# Mutations in a nanobody designed against RaiA

The target was the ribosome-associated translation inhibitor RaiA from Gemmatimonadota.

Target sequence: MRTTISVRHCEVSEALRERAVAVTARLAQLSPHALGATVVYDMSPTAHTAEIRLHARGRRMLVGMGKGVDHRSALDRAEAKLRGQLVKAGHARQQARRSPAARRPSRTT

Starting nanobody, numbered sequentially along the chain: QVQLQESGGGLVQAGGSLRLSCAASGNTSGIGYMGWYRQAPGKEREFVAGITRSGSPDYADSVKGRFTISRDNAKNTVYLQMNSLKPEDTAVYYCAVYTFRYGRNTDVKQYWGQGTQVTVSS

A model of the two together, with the target as the first chain:
């Protein structure tokens, strides 16, 4: 999986860039076909922001946005939001496997 | 290009310990985050542990408290101390190394080792 880290309207340390990789590595465990990730560190007028975009084969890009008092907390919040989306997507995948007749008629119709 | 060589796998009884090593060679400038993944037969590869250049570790929940990741930056080597091993830890363990190229964006490439077998018998 490839990861790109963009920094806009702020400066971030090498440690924060490495943390973006740590976060995307953990999230990729929840997406079996993850192809790439983009992490954007930015500033709003009121907060530090982090956005995580995760792309997987045959799936829509999933996006988690977090805000915080620093970029570490913003990234952690973005991770939490994206983790929730990935868990929900994993449940839908498991449900489709348990109902082989649903939406896959080549096997059951 | 970065080449990775894992070592230290083997057969051990449940409750035992093993220490894995992974040495990076080739174009090692820009190595930052390093980690370990594992793959059991018939399963997808999963994250086990990772460590930043400054030594900040991260672990999968299934191994917290039992495994310890460390690194030696002078040797470009990452280690995994695996204690209290369980049959569920049986897998091929892969070293992963991440190179960072700084510029307008930071581009990160992931490199994999060939893997080392860990087998935990009950």

All structures and binding effects described here were predicted by computation, and none was measured.

## CDR3 and the target's N-terminal strand

Step 1 changed asparagine 105 to aspartate in the binder's CDR3. Asn105 lay against target Thr4 and hydrogen-bonded to Ser6. The variant was flagged as probably tighter in predicted binding than the starting design, and became the running best. Asp105 kept both contacts and fitted more closely against Ser6, while binder Asp107 gained a salt bridge to target Arg2, which binder Arg101 also approached. A short carboxylate may suit this arginine-bearing strand.

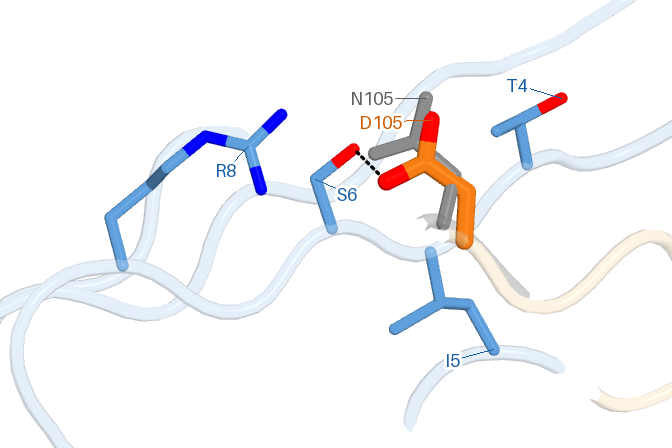
Asparagine 105 to aspartate, with the old side chain in gray, the new one in orange and target Thr4, Ile5, Ser6 and Arg8 in blue. The close-ups each come from a single predicted structure, whose polar contacts are dashed; the discussion ignores those that don't recur across predictions.

Step 2 changed glutamine 110 to valine in CDR3, where the glutamine only grazed target Met1 and Ala25. The mutation appeared detrimental to predicted binding and was dropped. Val110 brushed Met1 alone, and although binder Phe47 gained contact with target Gln29, the Asp107 salt bridge disappeared. Valine may lack the reach and polarity this spot needs, since the starting design's glutamine had hydrogen-bonded to the Met1 backbone.

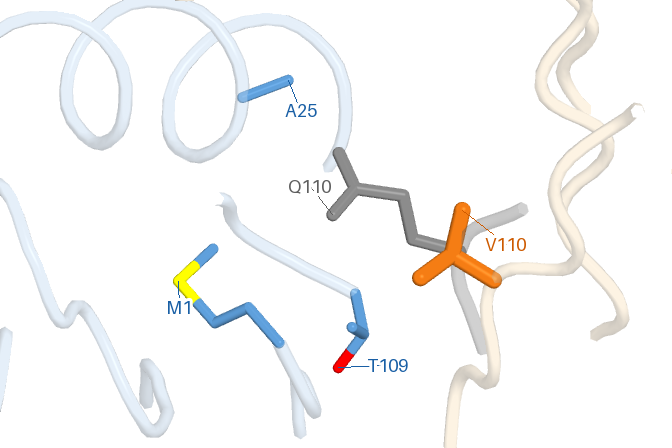
Glutamine 110 to valine, with target Met1, Ala25 and Thr109.

## CDR loops along the target helix

Step 3 combined serine 56 to aspartate and aspartate 58 to phenylalanine in CDR2 with phenylalanine 100 to methionine in CDR3. Ser56 had no lasting target contact, Asp58 formed a salt bridge with target Arg26, and Phe100 rested on target Arg17, Glu18 and Val21. Once these mutations were introduced, the nanobody became a tighter binder in the prediction, and all three were carried forward.

Asp56 stayed clear of the target, Phe58 traded the salt bridge for contact with Ala22, and Met100 kept the phenylalanine's partners. Binder Tyr102 gained a hydrogen bond to target Glu14, while Asp107 and Arg101 lost their contacts with Arg2. Better nonpolar coverage of the helix may have helped, but no single mutation could be credited.

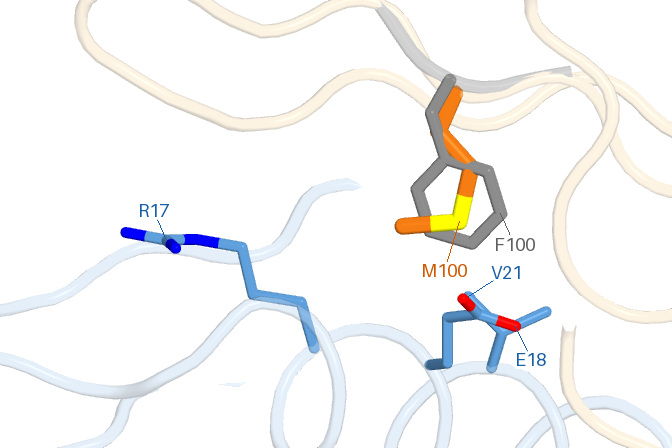
Phenylalanine 100 to methionine, with target Arg17, Glu18 and Val21.

Step 4 changed tyrosine 33 to lysine in CDR1. Tyr33 covered target Val21 and Ala22 and made a backbone hydrogen bond with Glu18. The mutation sharply lowered predicted affinity and was discarded. No reliable arrangement of the complex emerged, plausibly because a flexible, charged chain could not replace a ring on this nonpolar patch.

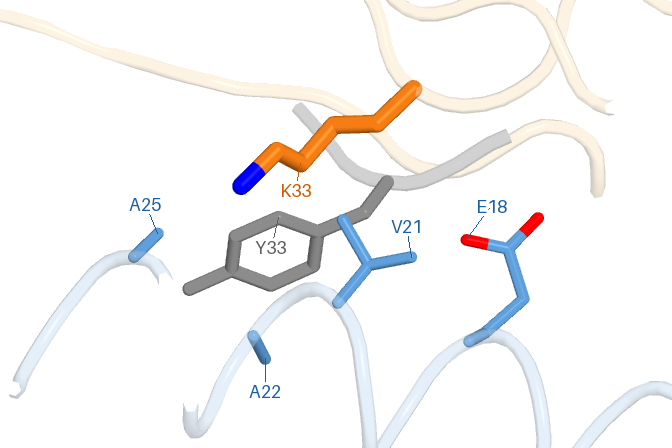
Tyrosine 33 to lysine, with target Glu18, Val21, Ala22 and Ala25.

Step 5 changed proline 57 to alanine, at a CDR2 position with no persistent target contact. Against the target, the variant was predicted to perform better than the running best, which it replaced. Ala57 also stayed off the target, but binder Ser54 gained backbone and side-chain hydrogen bonds with target Glu18. Binder Tyr33 and Arg53 lost their backbone bonds with Glu18, and Tyr102 lost its bond to Glu14. The effect was presumably indirect, with removal of the rigid proline letting CDR2 settle differently.

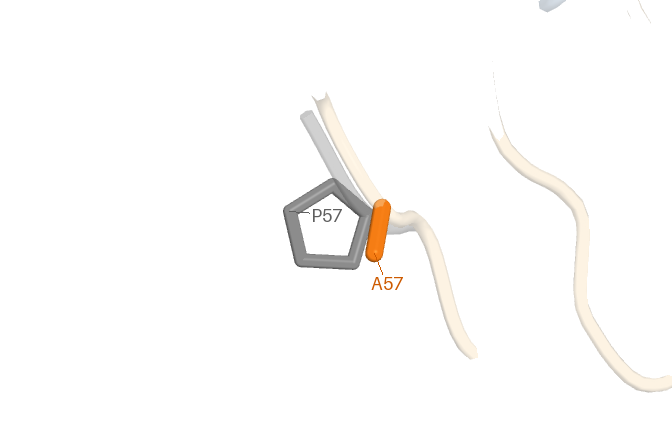
Proline 57 to alanine, with no target residue near enough to be drawn.

## CDR3 between strand and helix

Step 6 changed aspartate 105 to glutamate. Asp105 sat against target Thr4 and Ser6 and hydrogen-bonded to the latter. The variant was flagged as probably looser in predicted binding and was set aside. Glu105 kept the hydrogen bond and the Thr4 contact but fitted less closely against Ser6. In CDR2, Ser54 lost its bonds to target Glu18 and Arg53 regained one. Since the charge was unchanged, the extra length was the likely problem.

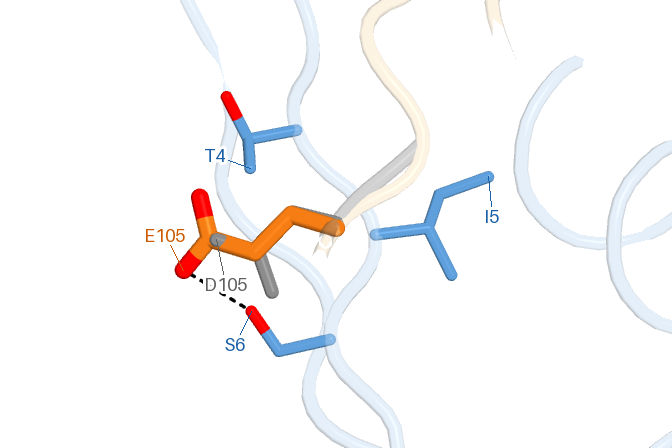
Aspartate 105 to glutamate, with target Thr4, Ile5 and Ser6.

Step 7 changed methionine 100 to glutamate, where the methionine lay across target Arg17, Glu18 and Val21. The mutation appeared strongly detrimental to predicted binding and was not kept. Glu100 lost that packing and sat close to the like-charged Glu18. Binder Asp107 gained a hydrogen bond to target Thr4, but the bonds from Ser54 to Glu18 and from Gln110 to Met1 vanished. Charge repulsion and lost nonpolar contact probably both contributed.

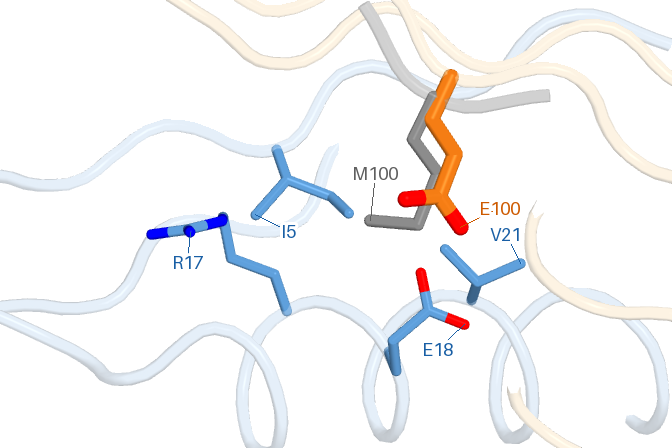
Methionine 100 to glutamate, with target Ile5, Arg17, Glu18 and Val21.

Step 8 changed tyrosine 102 to arginine in CDR3. Tyr102 leaned on target Glu14 and Arg17. With arginine introduced, the nanobody became neither a tighter nor a weaker binder in the prediction, so tyrosine stayed. Arg102 formed a salt bridge with Glu14 but also lay against the positive Arg17, and the two effects may have cancelled. Binder Lys109 no longer sat close to target Arg2.

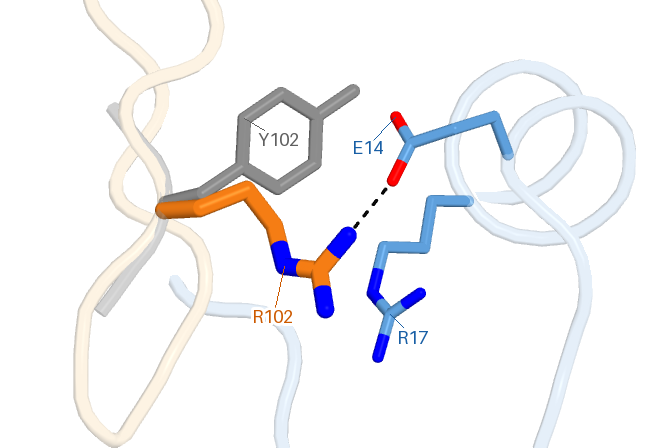
Tyrosine 102 to arginine, with target Glu14 and Arg17.

Step 9 changed methionine 100 to tyrosine, again at the contact with target Arg17, Glu18 and Val21. The mutation left predicted affinity about unchanged, and methionine was retained. Tyr100 covered Glu18 and Val21 and hydrogen-bonded to Glu18, but neither it nor Tyr102 packed against Arg17. Binder Arg53 replaced Ser54 in bonding to Glu18, while Tyr102 and Asp107 gained bonds to target Glu14 and Thr4, respectively. The site seemed to accept various bulky, uncharged side chains.

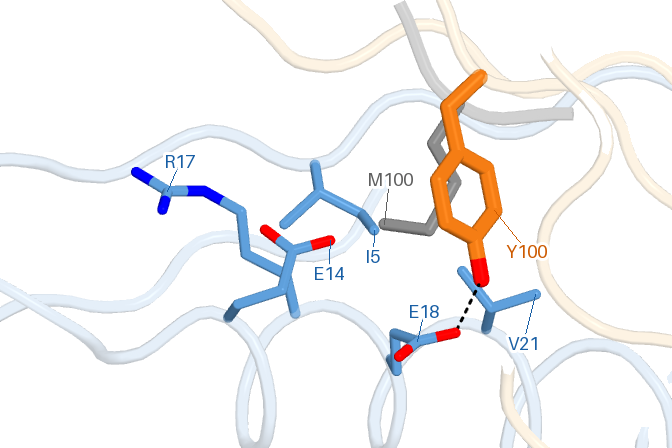
Methionine 100 to tyrosine, with target Ile5, Glu14, Arg17, Glu18 and Val21.

Step 10 changed lysine 109 to threonine in CDR3. Lys109 lay against target Arg2, placing two positive charges together. The variant was predicted to perform on par with the running best and was not adopted. Thr109 scarcely reached Arg2, so any relief from repulsion may have been offset by lost contact.

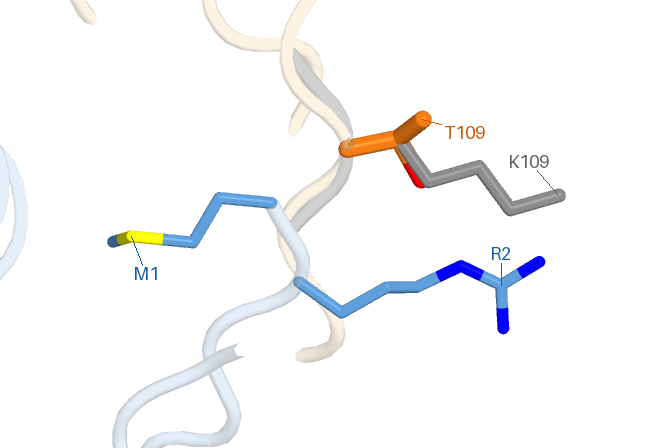
Lysine 109 to threonine, with target Met1 and Arg2.

## CDR1 and the strand pairing

Step 11 tested tyrosine 33 to lysine in the current running best, where the ring spanned target Val21, Ala22 and Ala25. The variant was flagged as probably far looser in predicted binding and was dropped. As in step 4, the complex could not be modelled with confidence, suggesting that the altered CDR2 had not relieved the dependence on Tyr33.

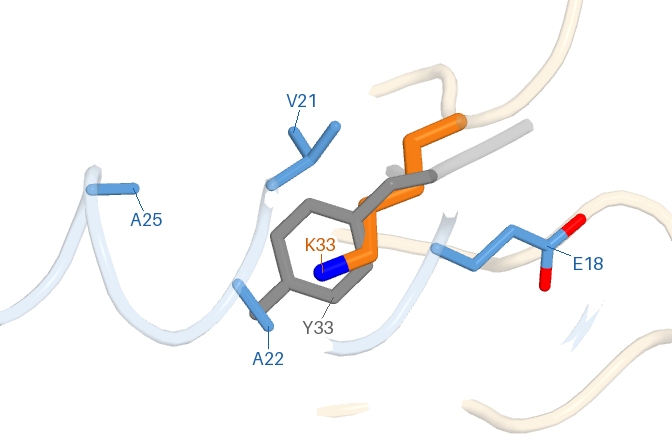
Tyrosine 33 to lysine, with target Glu18, Val21, Ala22 and Ala25.

Step 12 changed valine 108 to aspartate in CDR3. Val108 paired backbone to backbone with target Thr3, and its side chain touched Thr3 and Val21. The mutation appeared highly detrimental to predicted binding and was discarded. No dependable binding geometry was found. Aspartate would probably bury a charge between strand and helix, and it is also less suited than valine to an extended strand.

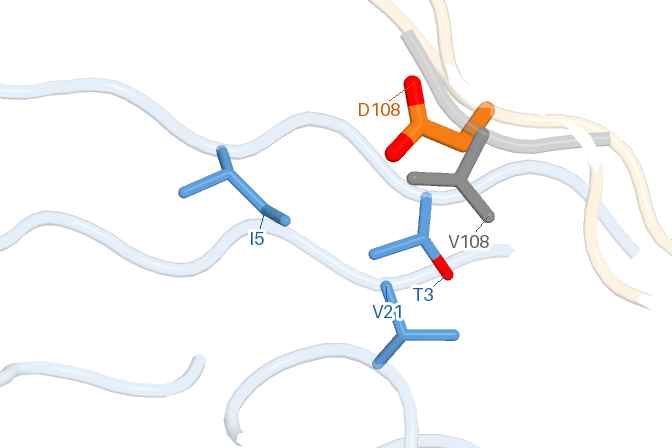
Valine 108 to aspartate, with the variant laid onto the earlier design's pose beside target Thr3, Ile5 and Val21.

Step 13 changed aspartate 107 to histidine in CDR3, where the aspartate only skimmed target Thr3 and Thr4. Once histidine was introduced, predicted binding was neither tighter nor weaker, and aspartate remained. His107 made the same glancing contacts, suggesting that this side chain contributed little in this design.

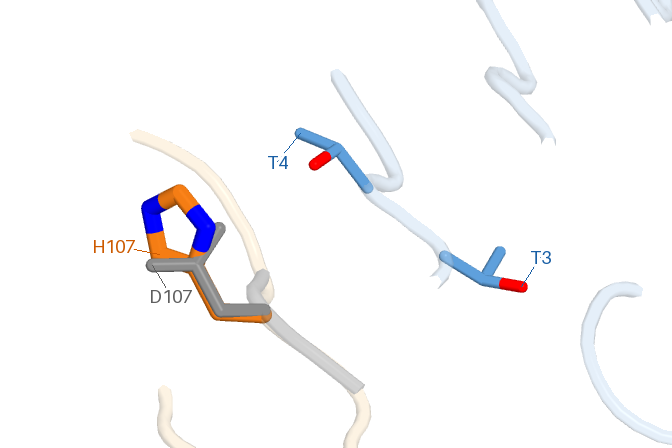
Aspartate 107 to histidine, with target Thr3 and Thr4.

Step 14 changed tyrosine 33 to glutamate, replacing the ring over target Val21, Ala22 and Ala25. The mutation greatly lowered predicted affinity and was not kept. The model offered no trustworthy placement of the binder. Taken with lysine, this suggested that neither charge could stand in for the ring.

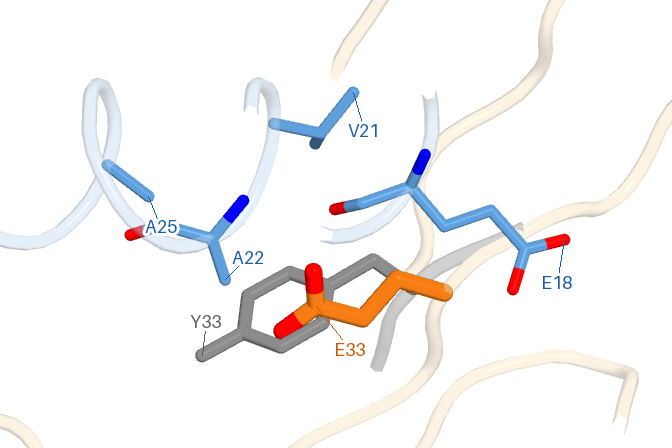
Tyrosine 33 to glutamate, with target Glu18, Val21, Ala22 and Ala25.

Step 15 changed glycine 32 to tyrosine in CDR1. Gly32 made only faint contact with target Glu18. The variant was predicted to perform far worse than the running best and was set aside. With no credible complex to inspect, the cause was uncertain. The ring may have crowded the helix, or the loop may have needed a backbone shape that glycine allows.

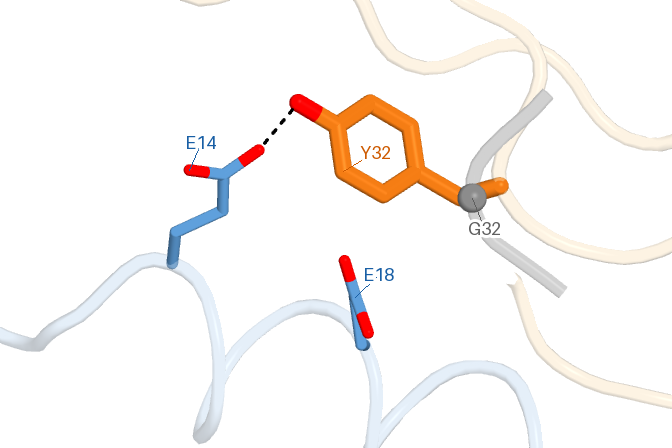
Glycine 32 to tyrosine, with target Glu14 and Glu18.

Step 16 changed aspartate 105 to proline, replacing the residue that touched target Thr4 and hydrogen-bonded to Ser6. The variant was flagged as probably looser in predicted binding, and aspartate was retained. Pro105 still touched Ser6 but lost the hydrogen bond and the Thr4 contact, while binder Arg53 again replaced Ser54 at target Glu18. Together, the variants at 105 pointed to a preference for a short, negatively charged hydrogen-bond acceptor.

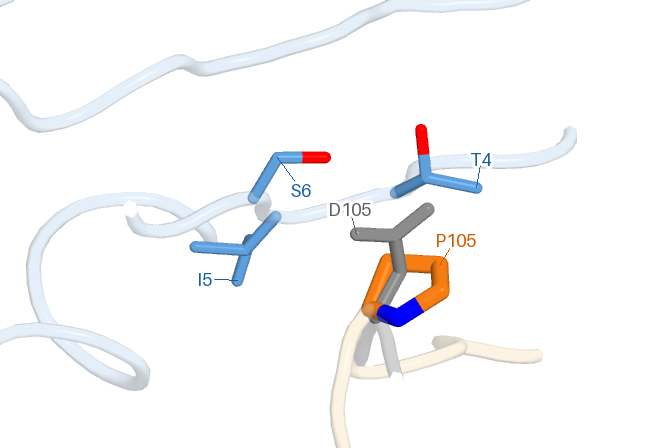
Aspartate 105 to proline, with target Thr4, Ile5 and Ser6.

Step 17 changed tyrosine 33 to isoleucine, at the contact with target Val21, Ala22 and Ala25. The mutation appeared severely detrimental to predicted binding and was dropped. Ile33 reached Val21 and Ala22 but not Ala25. In the binder's framework, Arg45 lost its hydrogen bond to target Gln29 and Phe47 its contact with Arg26. At Glu18, a backbone bond shifted from Ser54 to Arg53. Nonpolar character alone seemed insufficient, and the ring's breadth probably helped seat the helix.

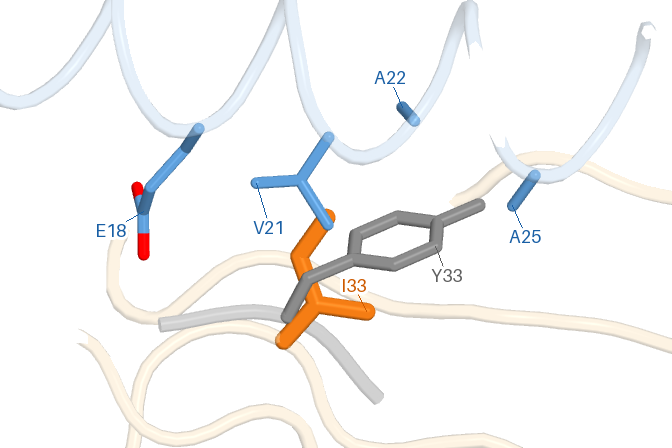
Tyrosine 33 to isoleucine, with target Glu18, Val21, Ala22 and Ala25.

## The whole interface

The best design overall came from step 5 and carried Asp56, Ala57, Phe58, Met100 and Asp105. It was predicted to bind far better than the starting nanobody, with a confidently modelled interface.

Final sequence: QVQLQESGGGLVQAGGSLRLSCAASGNTSGIGYMGWYRQAPGKEREFVAGITRSGDAFYADSVKGRFTISRDNAKNTVYLQMNSLKPEDTAVYYCAVYTMRYGRDTDVKQYWGQGTQVTVSS

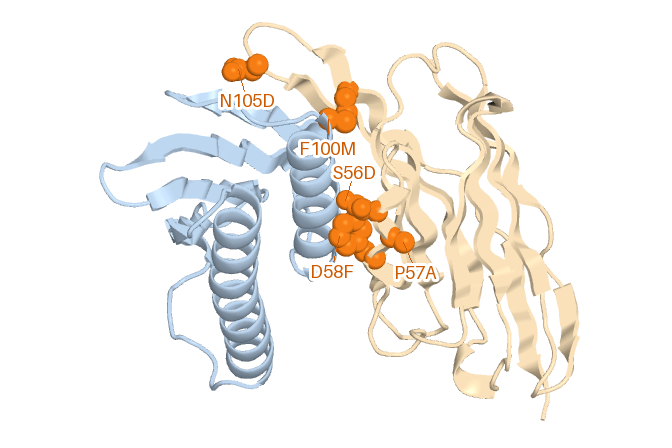
The final complex, with the target in pale blue, the binder in pale orange and side chains that differ from the start as orange spheres.

The predictions favored a binder that both covered RaiA's helix and paired with its N-terminal strand. On the helix, they favored a broad aromatic residue at binder position 33 over target Val21, Ala22 and Ala25, with glycine beside it at 32. Position 100 suited a bulky, uncharged residue such as methionine or tyrosine. Alanine was preferred to proline at 57, with Ser54 bonding to target Glu18. Binder Phe58, Tyr98 and framework residues Tyr37, Arg45 and Phe47 extended the helix contact, though their separate contributions were not tested.

Along the strand, binder Thr106 and Val108 paired with the backbones of target Ile5 and Thr3. The predictions favored nonpolar valine at 108, aspartate at 105 beside target Ser6, and glutamine at 110 near Met1. Positions 102, 107 and 109 each tolerated the substitution tried. The changes to avoid were a charged or smaller aliphatic residue at 33, a bulky ring at 32, a negative charge at 100 or 108, glutamate or proline at 105, and valine at 110.